Side Chains at the Interface of a Minibinder and a Bacterial Nucleotidyltransferase

The target, a bacterial nucleotidyltransferase: MAKIEKDYEELLRLFNKHRVRYCIVGAFAVAFYAVPRYTKDIDIFVEPSEKNAHNILEALNEFGFETLKLSIEDFNRKGKIIQLGYEPVRIDIITSIEGCAFDKVWKNRKTGMYGEERVCFIGLDELIRNKQALKRKQDKADIDILLIAKRPRKK

The starting minibinder, 90 residues long: MSRESEEEVERILEKLVEVAREPGGVLSAESIPDELLPVLAERLLERLLKDGFINVAPVRRRGRLWFYQARRDPTDPEETIRIYPIEVEE

Backbone model:
């Protein structure tokens, strides 16, 4: 069983506690739907709204980031990126992704697990659309894997 | 603060400043008393502010200690905030 990063689990728990609207995207979401590739990076797509920005700040301050002086303006508009840590163990909190608006991603979200925490993932169709919009070599490989995962299977 | 505690703060601080110059820094230190964390964070911030838009937070969680530094790059059109942990191995 893959090891769970406890700080990431705690951050996601705090996002849930504070009612942050978010979906996990990127490589970790690909692993959720398809044959896993090892990754410890988590990309978290958050709703770029005033209320959600307030909720994000409450979660981050409880996480211990009070004196980092993050603000509403860091989260309330599209195009913002907050990077925590360094590869290969990095969290990116982002307010936009290519190919999909947050409202559609939120509507079609799927529930999964990170450790013992229930968490939100981008839906499979939206993930494919996001990867198609990015058009990088790794994204093309991910699209192939995701399209196979979309096919009906015997249980 | 006692003379011994002040000397301990300054010793640890010099190491923190050195590792904070590069991403991914790790500090090896004996156990740091929690009562020293606020002054260490304050003085680290003071030392790093000469390098631009930096803020610092000490975080102790599950017995592990980090000093996070948040850096803003004013030349980045996406206004990315980079939060770099300095891990303290006690």
């Amino acid at each position: 069983m893959a090891k769970i990063e406890k700080d990431y689990e705690e951050l996601l728990r705090l996002f849930n506690k504070h009612r942050v609207r978010y979906c996990i995207v990127g490589a970790f979401a690909v692993a959720f739907y398809a044959v896993p590739r090892y990754t410890k990076d988590i990309d978290i797509f958050v709703e770029p709204s005033e209320k959600n920005a307030h909720n994000i700040l409450e979660a981050l301050n409880e996480f211990g980031f009070e004196t980092l002086k993050l603000s509403i303006e860091d989260f309330n508009r599209k195009g913002k990126i907050i990077q925590l840590g360094y590869e290969p163990v990095r969290i990116d909190i982002i307010t936009s992704i290519e190919g999909c608006a947050f409202d559609k991603v939120w509507k079609n979200r799927k529930t999964g697990m990170y450790g013992e925490e229930r968490v939100c993932f981008i839906g499979l169709d939206e993930l494919i659309r996001n990867k198609q919009a990015l058009k990088r070599k790794q994204d093309k490989a991910d699209i192939d894997i995701l399209l196979i995962a979309k096919r009906p299977r015997k249980k | 603060m006692s003379r011994e505690s002040e000397e301990e703060v300054e010793r640890i601080l010099e190491k923190l400043v050195e590792v904070a110059r590069e991403p991914g820094g790790v500090l090896s230190a004996e156990s740091i008393p929690d009562e020293l964390l606020p002054v260490l964070a304050e003085r680290l911030l003071e030392r790093l502010l000469k390098d631009g838009f930096i803020n610092v937070a000490p975080v102790r969680r599950r017995g592990r200690l980090w000093f996070y530094q948040a850096r803003r790059d004013p030349t980045d059109p996406e206004e990315t905030i980079r939060i770099y942990p300095i891990e303290v191995e006690e």

The site combines a target strand, Ile81 to Leu84, with a neighboring hydrophobic surface formed by Phe63, Phe65, Leu68 and Leu70. Around it lie the target's charged Asp7, Glu10, Asp74 and Lys80. The binder's fourth strand pairs with the target strand through backbone hydrogen bonds, while its second and third strands cover the hydrophobic surface. All structures and binding changes here come from a model's predictions, not from measurement.

Each variant is built on the running best and compared with it, beginning with the starting design. Mutations always refer to the binder.

G24Q+I81P changes a loop glycine that grazes target Tyr86 and a fourth-strand isoleucine that rests against target Leu70, Asp74 and Ile82, its backbone paired with target Ile81 and Gln83. Computed binding holds about level, and the mutations are not kept. Proline, which has no amide hydrogen, loses the bond to target Ile81 and also leaves Asp74, but retains the other contacts. Binder Gln24 only brushes target Glu87. The surviving hydrophobic packing may be enough.

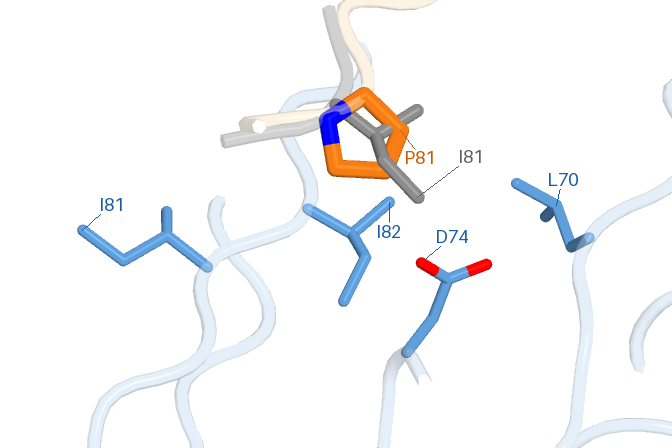
I81P, with the old side chain in gray, the new one in orange, and target Leu70, Asp74, Ile81 and Ile82 in blue. Throughout, dashed lines are the polar contacts of just the one model drawn; some don't hold up in repeat predictions, and the text doesn't count them.

A57M+A70I enlarges two alanines, on the second and third strands, that both touch target Leu68. Computed binding goes down sharply. The model cannot place this variant reliably, so its contacts are unknown. Crowding around target Leu68 is a plausible cause, though neither mutation is tested alone.

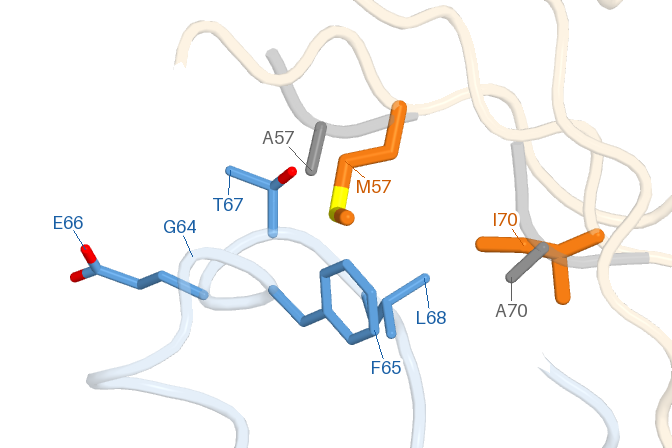
A57M+A70I beside the target stretch from Gly64 to Leu68.

In Y68N+I81D, the third strand gives up a tyrosine lying against target Phe65, Leu68 and Leu84, and the fourth gives up the isoleucine beside target Leu70, Asp74 and Ile82. The result is a large fall in computed binding, with no dependable bound structure. Small polar groups probably cover this greasy surface poorly, and the aspartate may also repel target Asp74.

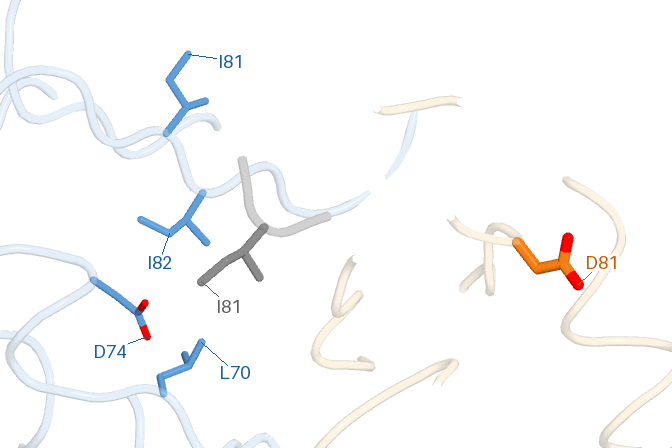
I81D, with the variant laid onto the earlier design's pose, near target Leu70, Asp74, Ile81 and Ile82.

V56M alters a second-strand residue whose backbone hydrogen-bonds to target Thr67. Computed binding is essentially unchanged, and valine stays. Methionine makes the same bond, as is reasonable for a contact that does not use the side chain.

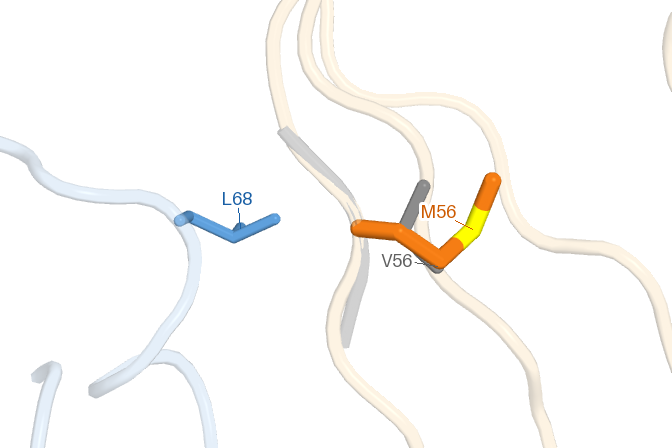
V56M next to target Leu68.

R62M+I81N replaces a loop arginine that forms a salt bridge with target Asp7, along with the isoleucine that meets target Leu70, Asp74 and Ile82. Computed binding goes down, and the binder's placement becomes uncertain. The cost could come from the missing charge, from a polar amide among hydrophobic neighbors, or from both.

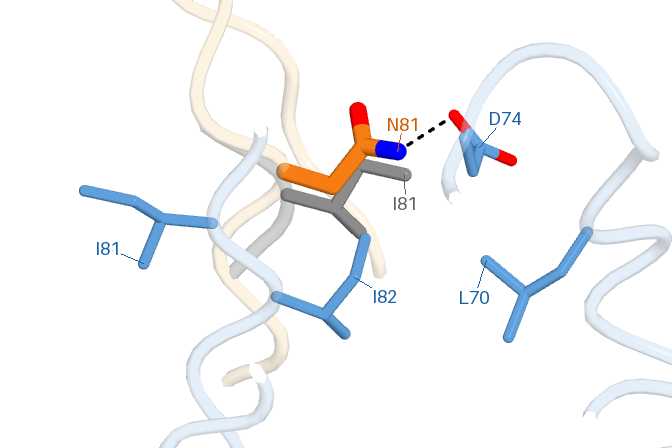
I81N among target Leu70, Asp74, Ile81 and Ile82.

A57V+R62A changes the alanine on target Leu68 and the arginine paired with target Asp7. Here computed binding drops, and no trustworthy arrangement emerges. Branched valine may need more room than is available, and alanine cannot make a salt bridge, but the two effects cannot be separated.

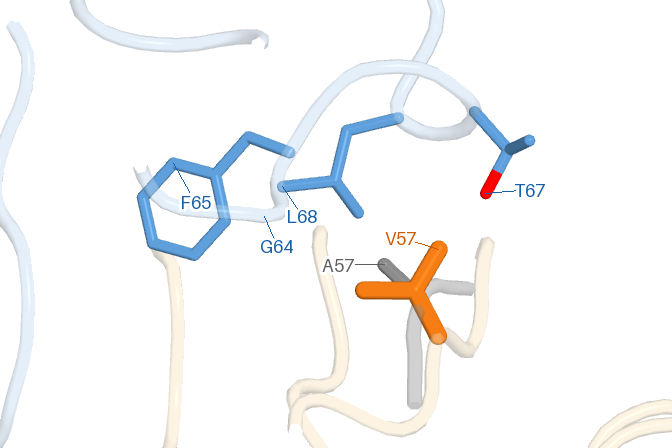
A57V with target Gly64, Phe65, Thr67 and Leu68.

E78D shortens an acidic loop residue that only skims target Gly79 and Ile81. Computed binding stays about where it was, so the starting design remains the running best. The aspartate does form salt bridges with target Arg77 and Lys80. Such pairs may bring little net gain when water competes for the charges.

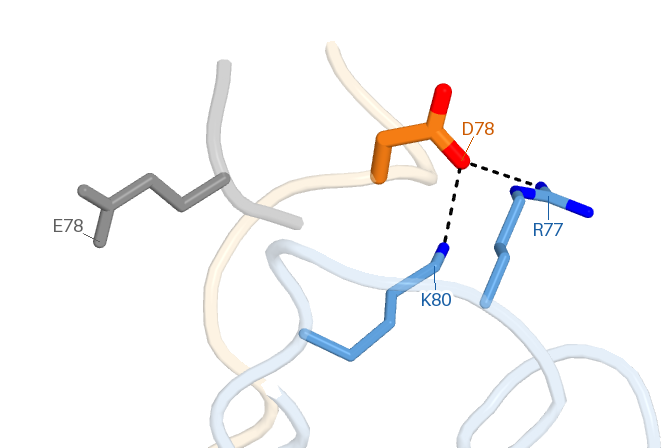
E78D near target Arg77 and Lys80, with the old binder laid onto the new pose.

E79N puts a neutral amide in place of the next loop glutamate, which has a salt bridge to target Lys80. Computed binding goes up by a wide margin, and this variant becomes the running best. The salt bridge gives way to a backbone hydrogen bond between binder Asn79 and target Ile81. Nearby, the backbone of binder Glu78 bonds to target Lys80 and binder Arg82 settles against target Gln83, although some contacts around target Thr67 to Lys69 are lost. The loop appears to extend the strand pairing, which may be worth more than the charge pair.

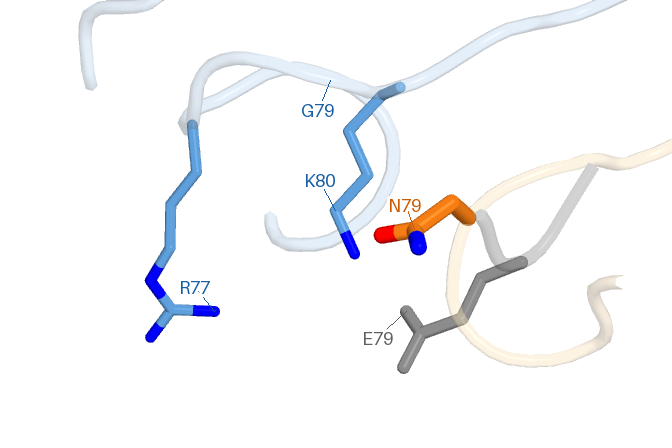
E79N beside target Arg77, Gly79 and Lys80.

W66K+R82I exchanges a third-strand tryptophan with no lasting target contact and a fourth-strand arginine that touches and hydrogen-bonds to target Gln83. Computed binding rises, and both mutations join E79N in the running best. Binder Lys66 forms a salt bridge with target Asp7, while binder Ile82 hardly reaches Gln83. The new charge pair could be responsible, as could isoleucine's preference for strands.

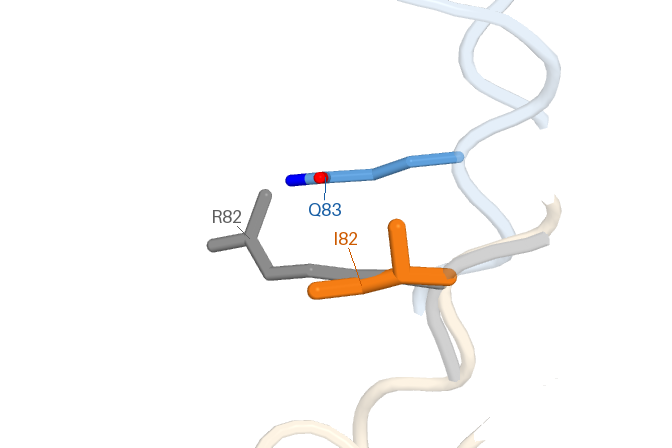
R82I alongside target Gln83.

L49K falls in the binder's second helix, at a leucine with no consistent contact with the target. There is no appreciable change in computed binding, and leucine is retained. The lysine finds no partner either, which probably accounts for the indifference.

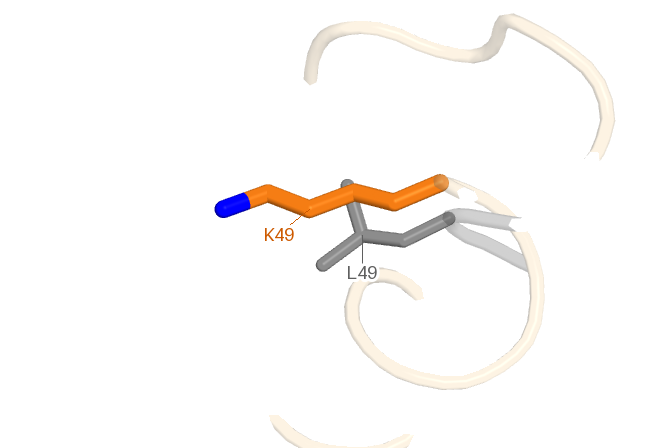
L49K, with no target residue close enough to be drawn.

N55D+R61Y changes two second-strand residues. The asparagine lies along target Thr67, Leu68 and Lys69 and bonds to the Leu68 backbone. The arginine pairs with target Asp7 and Glu10, leans on Phe63 and bonds to its backbone. Computed binding falls steeply. Binder Asp55 bonds to the backbone of target Lys69 instead, and binder Tyr61 keeps only packing and a hydrogen bond with Glu10. Binder Arg62 also loses target Lys6 and Asp7, and binder Val56 loses its bond to Thr67. Weaker pairing with the acidic patch is a likely cause, though the aspartate may contribute.

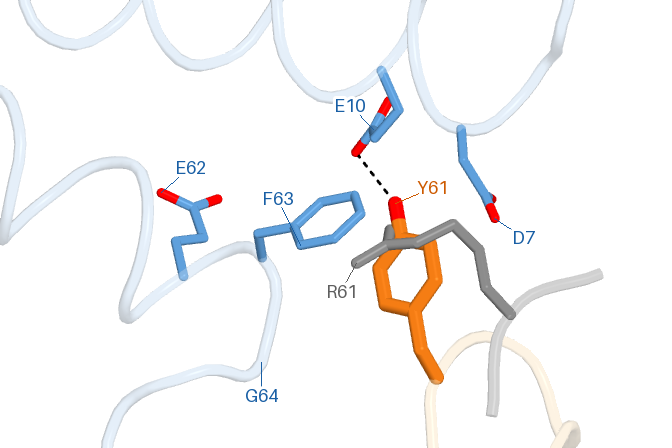
R61Y with target Asp7, Glu10, Glu62, Phe63 and Gly64.

A29V adds bulk in the first strand, where the alanine has no regular target partner. Computed binding goes down. Valine has no such partner either, so the contacts do not explain the result.

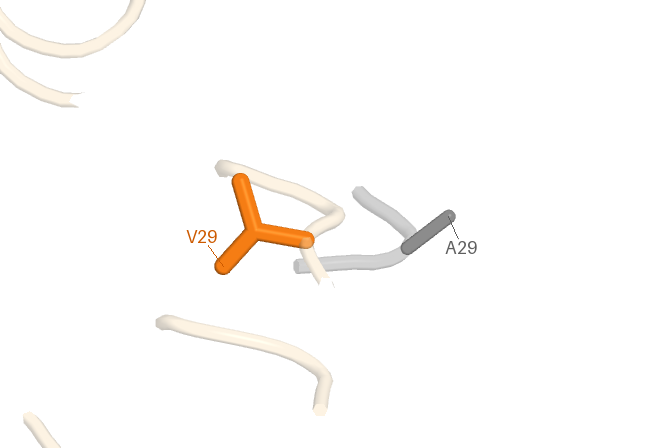
A29V, with no target residue within drawing range.

N79G removes the side chain of the loop asparagine whose backbone pairs with target Ile81. Computed binding scarcely moves, and asparagine stays in the running best. Glycine preserves the backbone bond. This suggests that E79N helps mainly by removing glutamate, with little owed to the asparagine side chain itself.

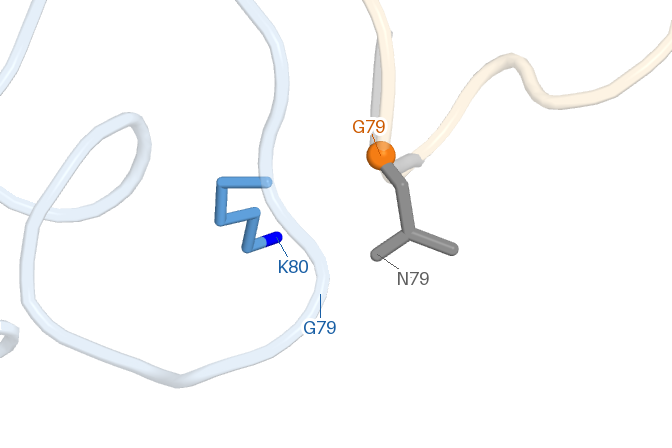
N79G near target Gly79 and Lys80.

N55G strips away the side chain that lies along target Thr67, Leu68 and Lys69 and bonds to the Leu68 backbone. Computed binding goes up, and the mutation is carried forward. Glycine makes only glancing contact with target Thr67 and Leu68, and binder Arg61 loses its salt bridge to target Glu10. Lost contacts alone do not explain a gain. Perhaps a side chain here strains the fit, or glycine permits a more comfortable backbone shape.

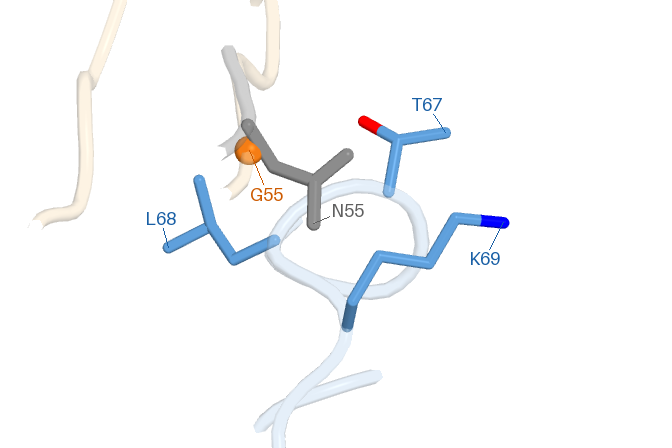
N55G beside target Thr67, Leu68 and Lys69.

G55Y places an aromatic ring at that same position, where glycine just brushes target Thr67 and Leu68. A large drop in computed binding follows. Tyrosine presses against target Leu68 and Lys69 and bonds to the Lys69 backbone, and binder Arg61 regains its bridge to Glu10. However, binder Val56, Ala70 and Ile83 lose their respective contacts with target Thr67, Leu68 and Phe65. Bulk here seems to gain local contacts at the expense of the wider fit, consistent with glycine outperforming asparagine.

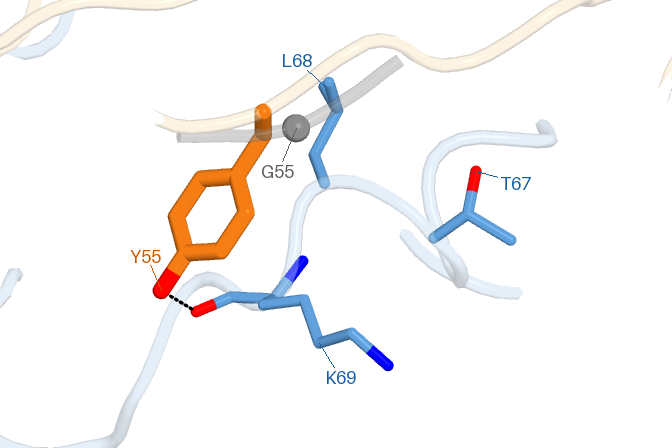
G55Y beside target Thr67, Leu68 and Lys69.

K66R+R72L alters two third-strand residues that form salt bridges, the lysine with target Asp7 and the arginine with target Asp74. Computed binding remains much the same, and neither mutation is adopted. Binder Arg66 maintains the Asp7 bridge, while binder Leu72 has no stable contact. The Asp74 bridge looks dispensable, unless the two mutations offset each other.

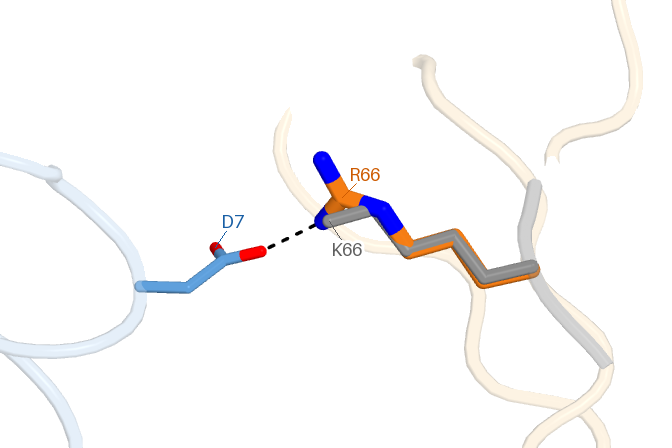
K66R with target Asp7.

G24I gives a branched side chain to the loop glycine at the fringe of target Tyr86. Computed binding is about even with the running best, which keeps its glycine. Isoleucine only skims target Tyr86 and Glu87, so the position is probably too peripheral to matter much.

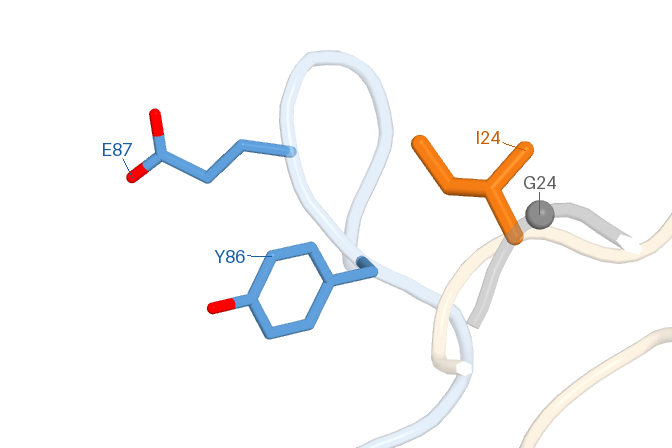
G24I near target Tyr86 and Glu87.

R72K swaps one positive residue for another at the salt bridge to target Asp74. Computed binding holds steady, and arginine remains. Lysine makes no persistent target contact, which supports the inference that this bridge contributes little, now without a second mutation to confuse the comparison.

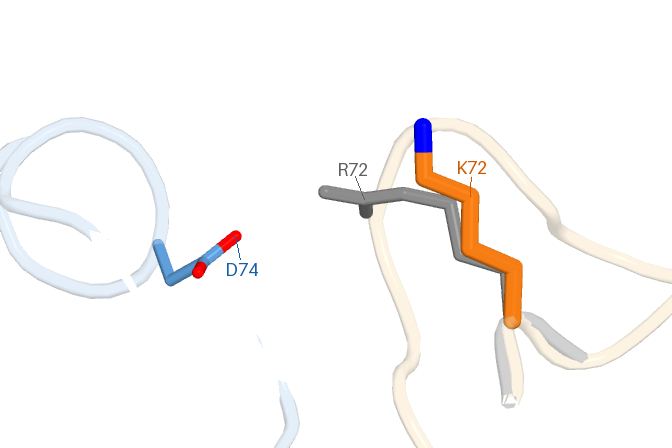
R72K with target Asp74.

The best design overall carries N55G+W66K+E79N+R82I. Its computed binding is far above that of the start, and its interface is predicted with confidence.

Its sequence: MSRESEEEVERILEKLVEVAREPGGVLSAESIPDELLPVLAERLLERLLKDGFIGVAPVRRRGRLKFYQARRDPTDPENTIIIYPIEVEE

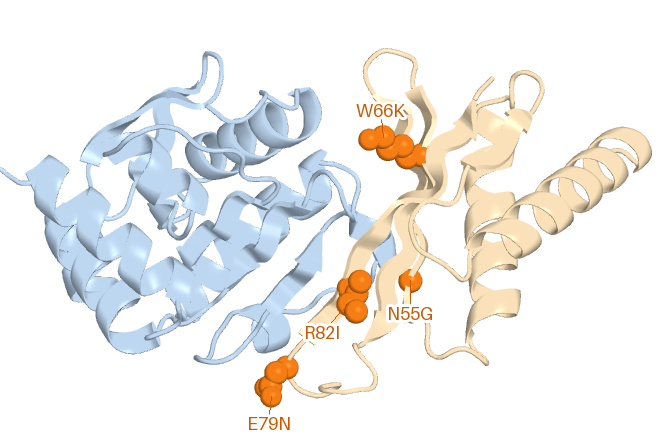
The whole final complex, with the target in pale blue, the binder in pale orange, and side chains that differ from the start as orange spheres.

Against this target, the predictions favor a binder strand that pairs with the backbone of target Ile81, Gln83 and Gly85, through binder positions 79, 81 and 83. Asparagine or glycine at binder position 79 serves better than glutamate. Beside the pairing, binder Ile81, Ile83, Tyr68 and Val59 supply nonpolar cover for target Phe65, Leu68, Leu70, Ile82 and Leu84. A variant with proline at binder position 81 holds level, whereas those with aspartate or asparagine lose ground, always in the company of a second mutation.

Near target Leu68, the predictions favor small binder residues: glycine at 55 and, on the evidence of paired mutations, alanine at 57 and 70. Facing target Asp7, they favor positive side chains at binder positions 61, 62 and 66, again judged from pairs, while the salt bridge to target Asp74 appears optional. The changes they disfavor are added bulk around target Leu68, small polar groups on the hydrophobic surface, loss of positive charge near target Asp7, and valine at binder position 29.